Biochemist: What are we starting with, and how does it sit?

Structural biologist: A helical minibinder of 91 residues, which the model cannot place reliably on its target, a Eubacteriales protein annotated as an immunoglobulin. All structures and outcomes here are computer predictions rather than measurements.

Biochemist: The target sequence is: MRLEPSERETIILFSDADDTASVYTFDKKLKARLKELHRRQPDKIYPDSKGRSGSACFIVPKNCISIREPYSEERRRAASERAKQAGYKPPVRGTTPKSE

The binder starts as: MSFEEVAEELRRGMRDLERAAREGEDPEDVNDELTDLFMTHLGAMRRMIMRMRDKEVARRAWEEMLELYREYKRQKRILRRLIAEERARRQ

Backbone model:
Amino acid sequence: MRLEPSERETIILFSDADDTASVYTFDKKLKARLKELHRRQPDKIYPDSKGRSGSACFIVPKNCISIREPYSEERRRAASERAKQAGYKPPVRGTTPKSE
Amino acid sequence: MSFEEVAEELRRGMRDLERAAREGEDPEDVNDELTDLFMTHLGAMRRMIMRMRDKEVARRAWEEMLELYREYKRQKRILRRLIAEERARRQ
């Protein structure tokens, strides 16, 4: 495969008139998740195409689409400050492996 | 390739795939081709728009991209119906 990383897009498309979204992606983690969800609930999450050259496209209910709040240094510092006032020391090492 | 060349390639490809579906090609195969064609070109066009220095040129390019997207949605709706009909016949 000769696609550059910048050409391996993830695209989520829906409108206000749709009950579902199309999720097109090359991302390995997202593809694995979509395939697992399809296995569990094939009537709700299912392929919108067979996929080609490493891509996949799934139909997903719109209510499954959400954006999590970014973890911020300000939130980390605020949490650390509250722990200090309560007499706690924040844990070091062994926290979540995904920091960003 | 220029933005207009990518957009015209997409427009032609979608037109050709619509004709293929009307002429009886397997709608699942047409749908696979349409999905990859559109999404690949959408990505390329977006990357080109992000590099445009002239805001008015970028805005017009974005409007053309949205027009192509509406056409894609129309064709996908038809193909999904044809696929559903074909699957029912195989039952």

What does D36S do, in the binder's second helix?

Structural biologist: Without a settled pose, Asp36 has no identifiable partners. The edit is predicted to be tolerated, but placement remains uncertain and the parent sequence stays.

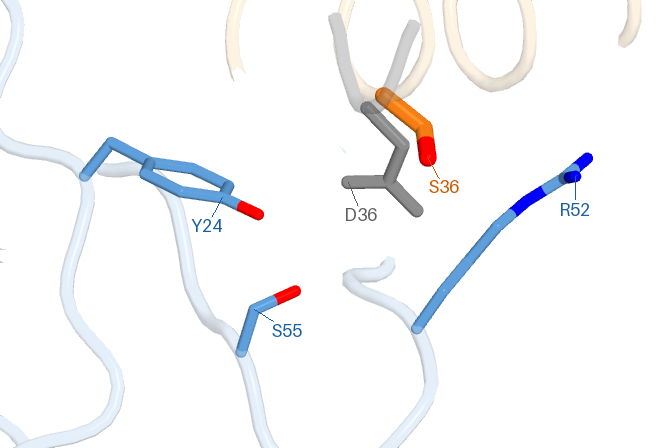
D36S near target Tyr24, Arg52 and Ser55, with the old side chain gray, the new one orange and target residues blue. Throughout, dashed lines are the polar contacts of just the one model drawn; the text counts only contacts that most of the models share.

Biochemist: And T35S, next door?

Structural biologist: Thr35's partners are equally uncertain. Serine is expected to hurt, and with the binder still unplaced, contacts cannot say why.

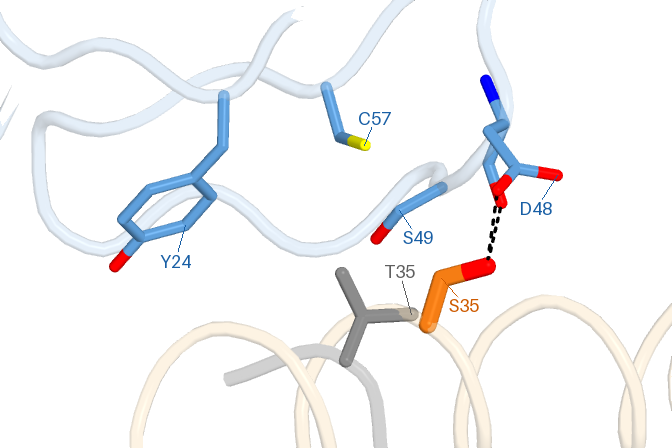
T35S near target Tyr24, Asp48, Ser49 and Cys57.

Biochemist: What about E33D?

Structural biologist: Glu33, also in helix 2, has no dependable contacts to go on. Shortening it is predicted to make little difference. Asp33 finds no lasting partner and is not kept.

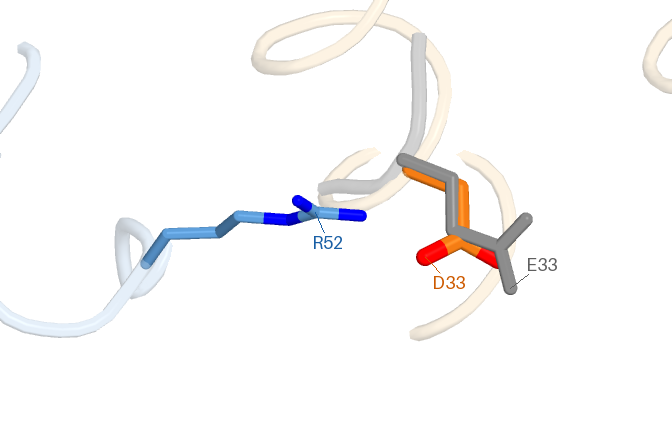
E33D near target Arg52.

Biochemist: How does D32S fare?

Structural biologist: Asp32 belongs to the same unplaced helix. This variant is far more likely to bind, by the model, and becomes the parent sequence. Ser32 rests against target Ser49 and hydrogen-bonds to the backbone of Lys50. A small, neutral hydroxyl probably fits this loop better than a carboxylate, especially with the target's acidic Asp48 nearby.

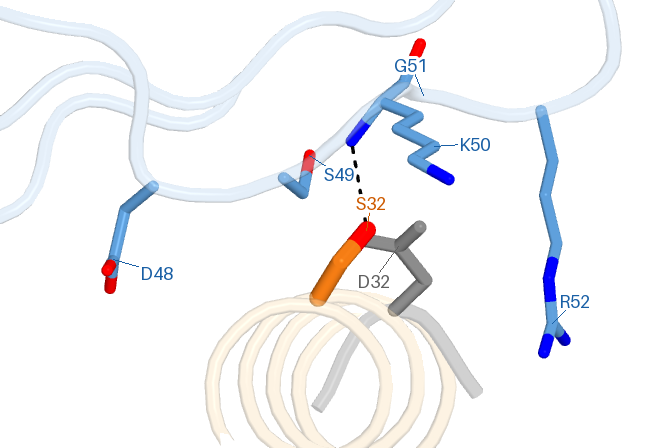
D32S beside the target loop from Asp48 to Arg52.

Biochemist: What happens with R47A?

Structural biologist: Further along helix 2, Arg47 lies against target Glu7 and Glu9, forming a salt bridge with the latter. Alanine is predicted to be damaging. The pose becomes uncertain again, suggesting that arginine helps anchor the binder at this acidic patch.

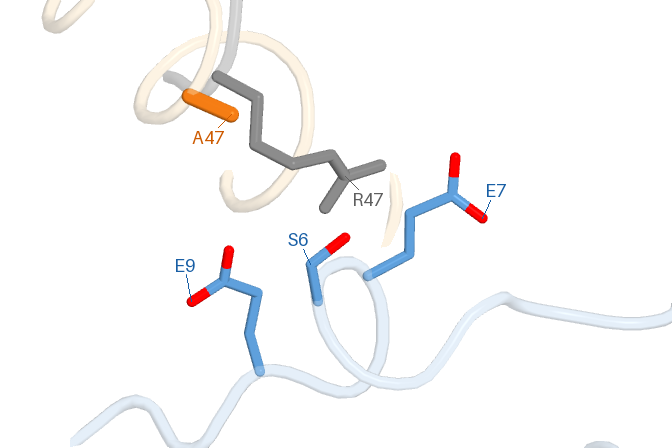
R47A near target Ser6, Glu7 and Glu9.

Biochemist: And R47E?

Structural biologist: This replaces the same bridging arginine, and it too is expected to hurt. Glu47 brings a like charge close to target Glu9, while binder Asp36 loses its contact with target Gly51. Both replacements point to a preference for positive charge, so Arg47 stays.

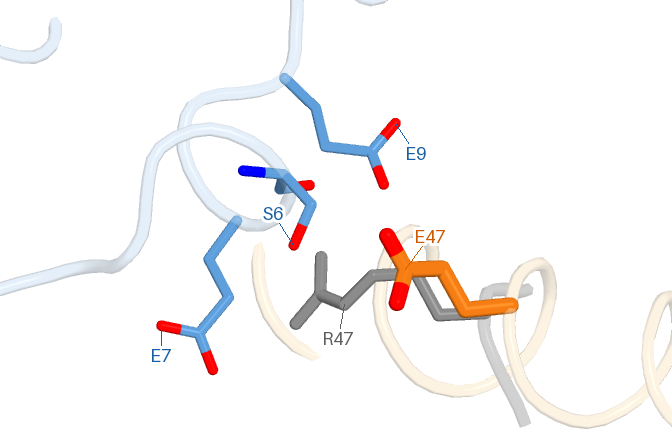
R47E near target Ser6, Glu7 and Glu9.

Biochemist: What does Y69W do, in helix 3?

Structural biologist: Tyr69 leans on target Leu13. Tryptophan is predicted to be advantageous and joins the parent sequence. It touches Leu13, Phe14 and Ser15, so the larger ring probably buries more of this partly hydrophobic surface. That apparently outweighs binder Asp36 losing its hydrogen bond and packing with target Gly51.

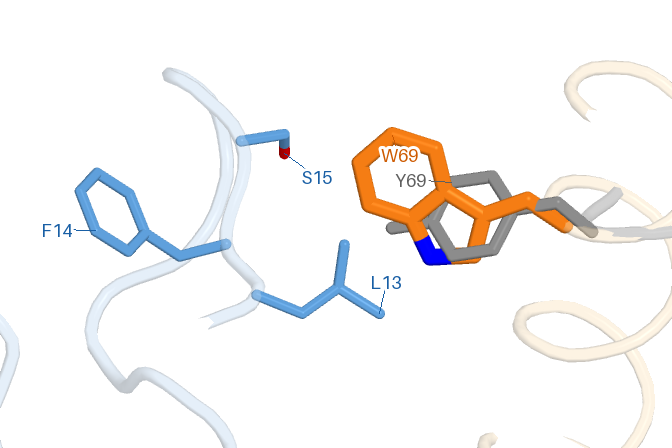
Y69W beside target Leu13, Phe14 and Ser15.

Biochemist: Back at position 36, what about D36E?

Structural biologist: Asp36 now hydrogen-bonds to target Ser49 and lies against Arg52 in a salt bridge. The edit is expected to help and is carried forward. Glu36 gives up that bridge but hydrogen-bonds to target Tyr24, Ser49 and Ser55, and nestles against Ser49, Gly51 and Arg52. Binder Met39 also picks up target Ile11. The extra methylene seems to bring more hydroxyls within reach.

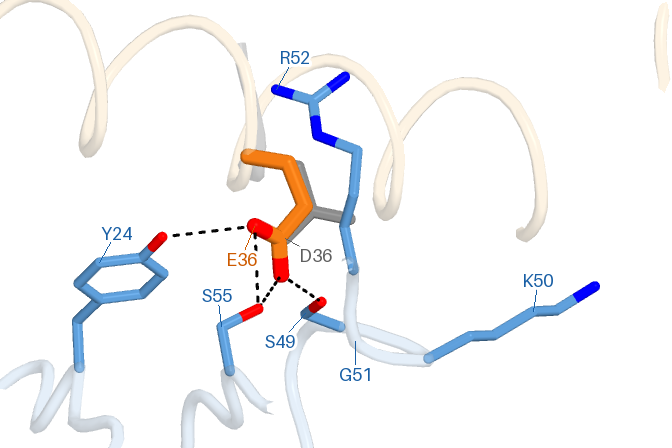
D36E among target Tyr24, Ser49, Gly51, Arg52 and Ser55.

Biochemist: And N31H?

Structural biologist: Asn31, in helix 2, hydrogen-bonds to target Asp48. By the model, histidine makes the design much less likely to bind. His31 touches Asp48 without that bond, and binder Glu36 loses target Tyr24, though it gains a salt bridge to Arg52. The bulkier ring probably cannot match the amide's geometry.

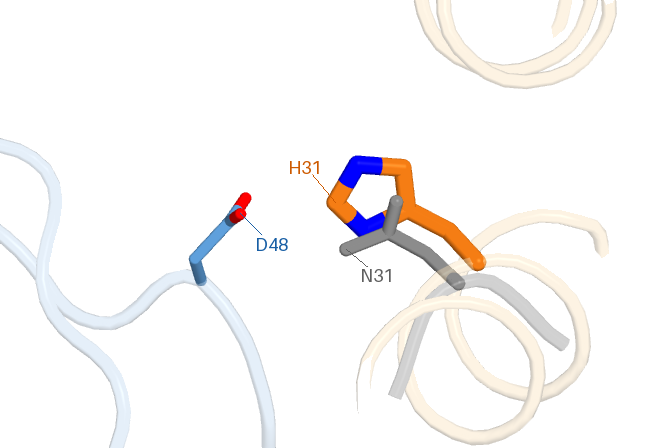
N31H beside target Asp48.

Biochemist: What does T40P do within helix 2?

Structural biologist: Thr40 only grazes target Tyr24 and Arg52. Proline is predicted to be tolerated, despite its tendency to strain helices. It rests on Tyr24, and binder Met39 and Leu42 gain target Leu13, but Leu42 leaves Ile11 and binder Glu36 loses its bond to Tyr24. Gains and losses may cancel, and Thr40 stays.

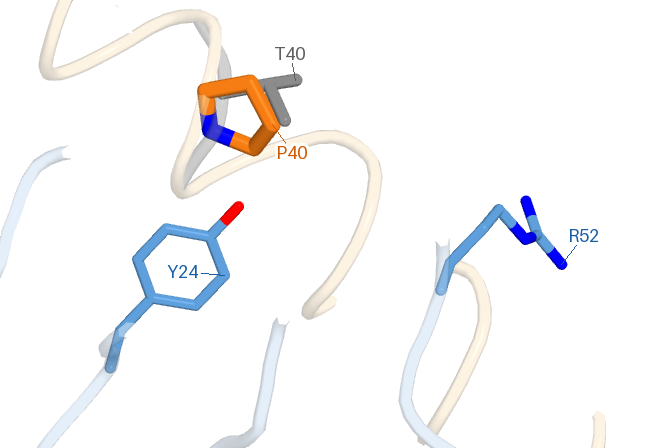
T40P near target Tyr24 and Arg52.

Biochemist: How about E86A?

Structural biologist: Glu86, late in helix 3, has no regular partner on the target. Little change is expected. Alanine makes no lasting contact either, which likely explains the indifference, and it is not adopted.

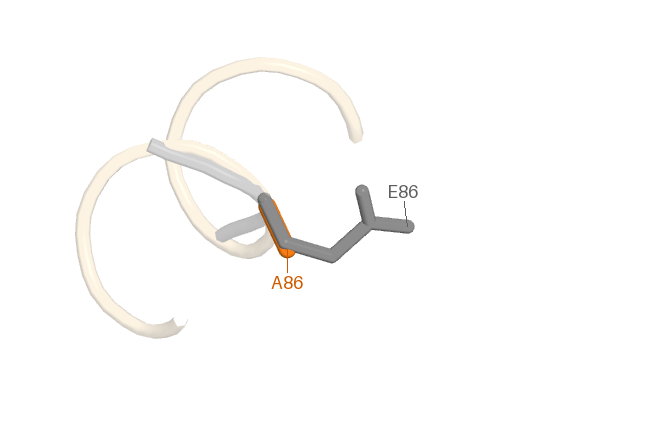
E86A, with no target residue close enough to draw.

Biochemist: And R80Y, in the same helix?

Structural biologist: Arg80 also lacks a consistent target contact. With tyrosine the design is more likely to bind, by the model, and this becomes the parent sequence. Tyr80 lies against target Asp48 and hydrogen-bonds to it. Its rigid ring may hold a donor in place better than flexible arginine does.

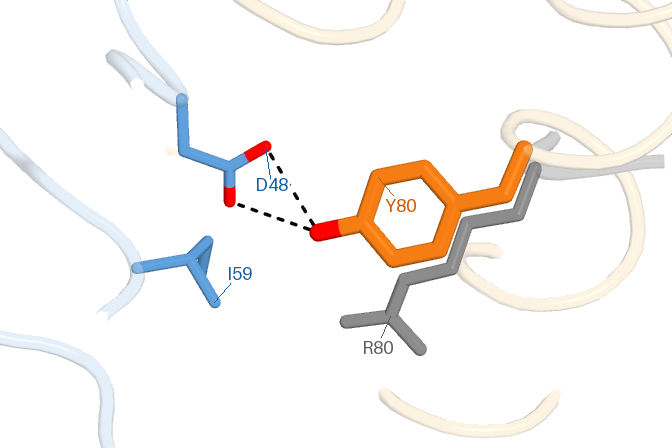
R80Y near target Asp48 and Ile59.

Biochemist: What about K76D, one turn back?

Structural biologist: Lys76 forms a salt bridge with target Asp48. Reversing its charge is predicted to be severely damaging. The binder no longer has a reliable placement, plausibly because attraction to Asp48 turns into repulsion.

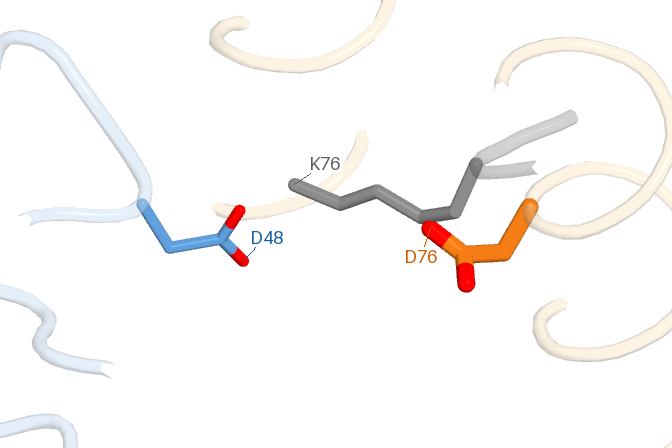
K76D beside target Asp48.

Biochemist: Does E9S matter, in helix 1?

Structural biologist: The binder's own Glu9 has no persistent contact with the target. Serine is predicted to be tolerated. It stays clear of the target too, so this position seems to contribute little, and the parent sequence is unchanged.

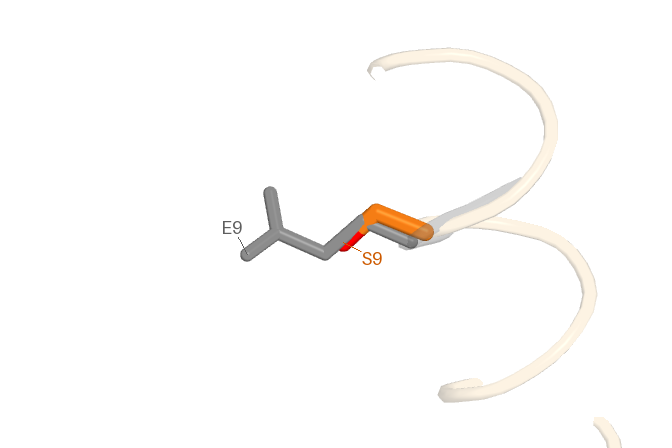
E9S in the binder, with no target residue close enough to draw.

Biochemist: What does E36D do with Tyr80 present?

Structural biologist: Glu36 is bonded to target Tyr24, Ser49 and Ser55. Returning to aspartate is expected to hurt. Asp36 keeps the Ser49 bond, and both it and binder Glu33 form salt bridges with target Arg52, but the Tyr24 and Ser55 bonds go. Binder Ser32 also stops resting on target Lys50, and binder Met39 leaves target Ile11. Reach appears to matter more here than pairing with Arg52.

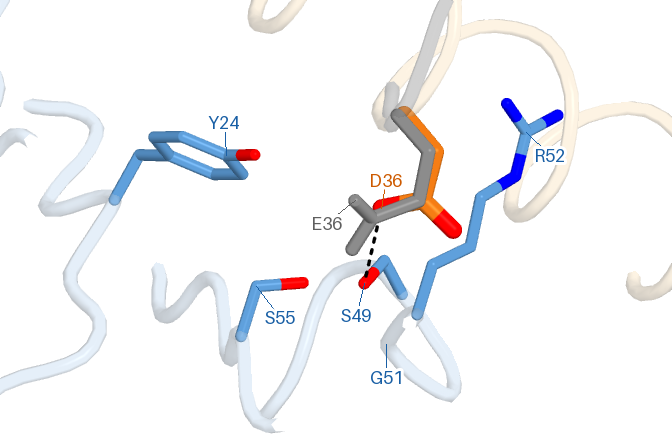
E36D among target Tyr24, Ser49, Gly51, Arg52 and Ser55.

Biochemist: And V57E?

Structural biologist: Val57, early in helix 3, makes no sustained target contact. The predicted effect is neutral. Glu57 finds no partner either, probably being too distant, although binder Arg47 loses its packing against target Glu9. Valine stays.

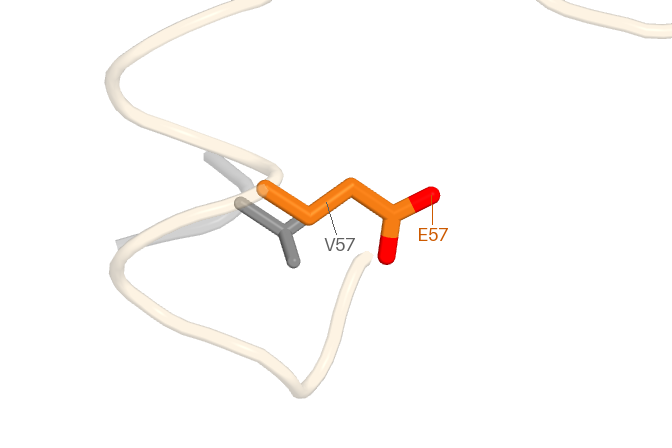
V57E, with no target residue close enough to draw.

Biochemist: What happens with T35N?

Structural biologist: Thr35 hydrogen-bonds to both the side chain and backbone of target Asp48, and fits against Asp48, Ser49 and Cys57. Asparagine is expected to hurt badly. It retains a bond to Asp48, but the packing goes and the backbone bond passes to binder Asn31. Binder Ser32 no longer rests on target Ser49 and Lys50, and binder Glu36 loses its Ser49 bond. Since serine is also disfavored, the site probably needs threonine's hydroxyl and methyl together.

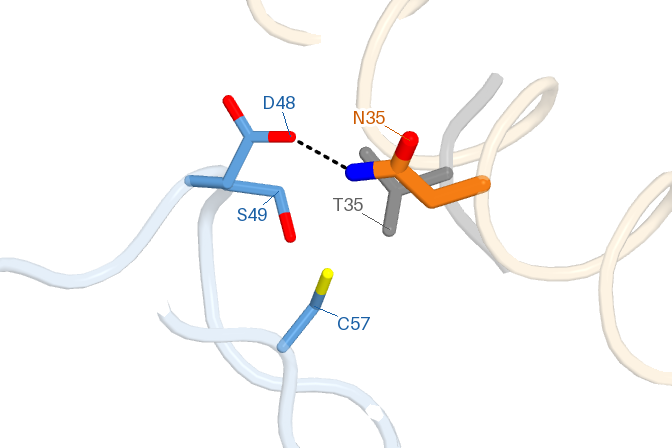
T35N beside target Asp48, Ser49 and Cys57.

Biochemist: Which design comes out best overall?

Structural biologist: The one combining D32S, Y69W, D36E and R80Y. The model places it confidently and finds it far more likely to bind than the start.

Its sequence is: MSFEEVAEELRRGMRDLERAAREGEDPEDVNSELTELFMTHLGAMRRMIMRMRDKEVARRAWEEMLELWREYKRQKRILYRLIAEERARRQ

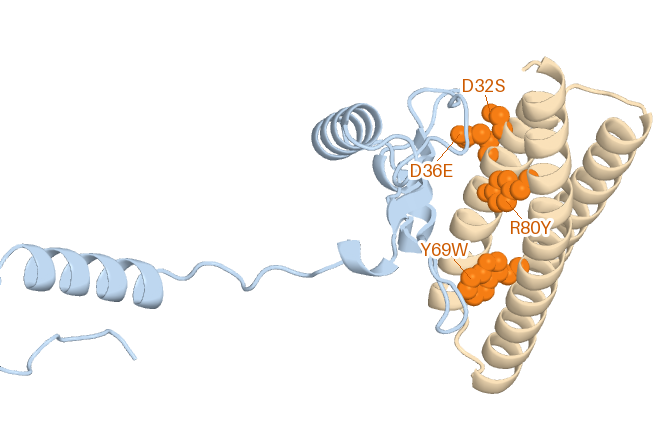
The final complex, with the target pale blue, the binder pale orange and side chains that differ from the start as orange spheres.

Biochemist: So what does this target want from a binder?

Structural biologist: The predictions favor surrounding target Asp48 with hydrogen-bond donors and positive charge, supplied by binder Asn31, Thr35, Lys76 and Tyr80. Along the rest of that loop, they favor a small hydroxyl at binder position 32 and a glutamate at 36, long enough to reach target Tyr24 and Ser55.

A large aromatic at binder position 69 suits target Leu13 and Phe14, and a positive side chain at 47 suits target Glu7 and Glu9. Binder Met39 and Leu42 cover target Ile11, while binder Asp29, Arg46 and Lys73 pair with target Lys50, Glu9 and Asp18 respectively, though no variant tests these directly.

The predictions argue against acids at binder positions 32, 47 and 76, alanine at 47, histidine at 31, shortening Glu36 to aspartate, and replacing Thr35 with serine or asparagine. The edits at binder positions 9, 57 and 86, away from the interface, are expected to change little.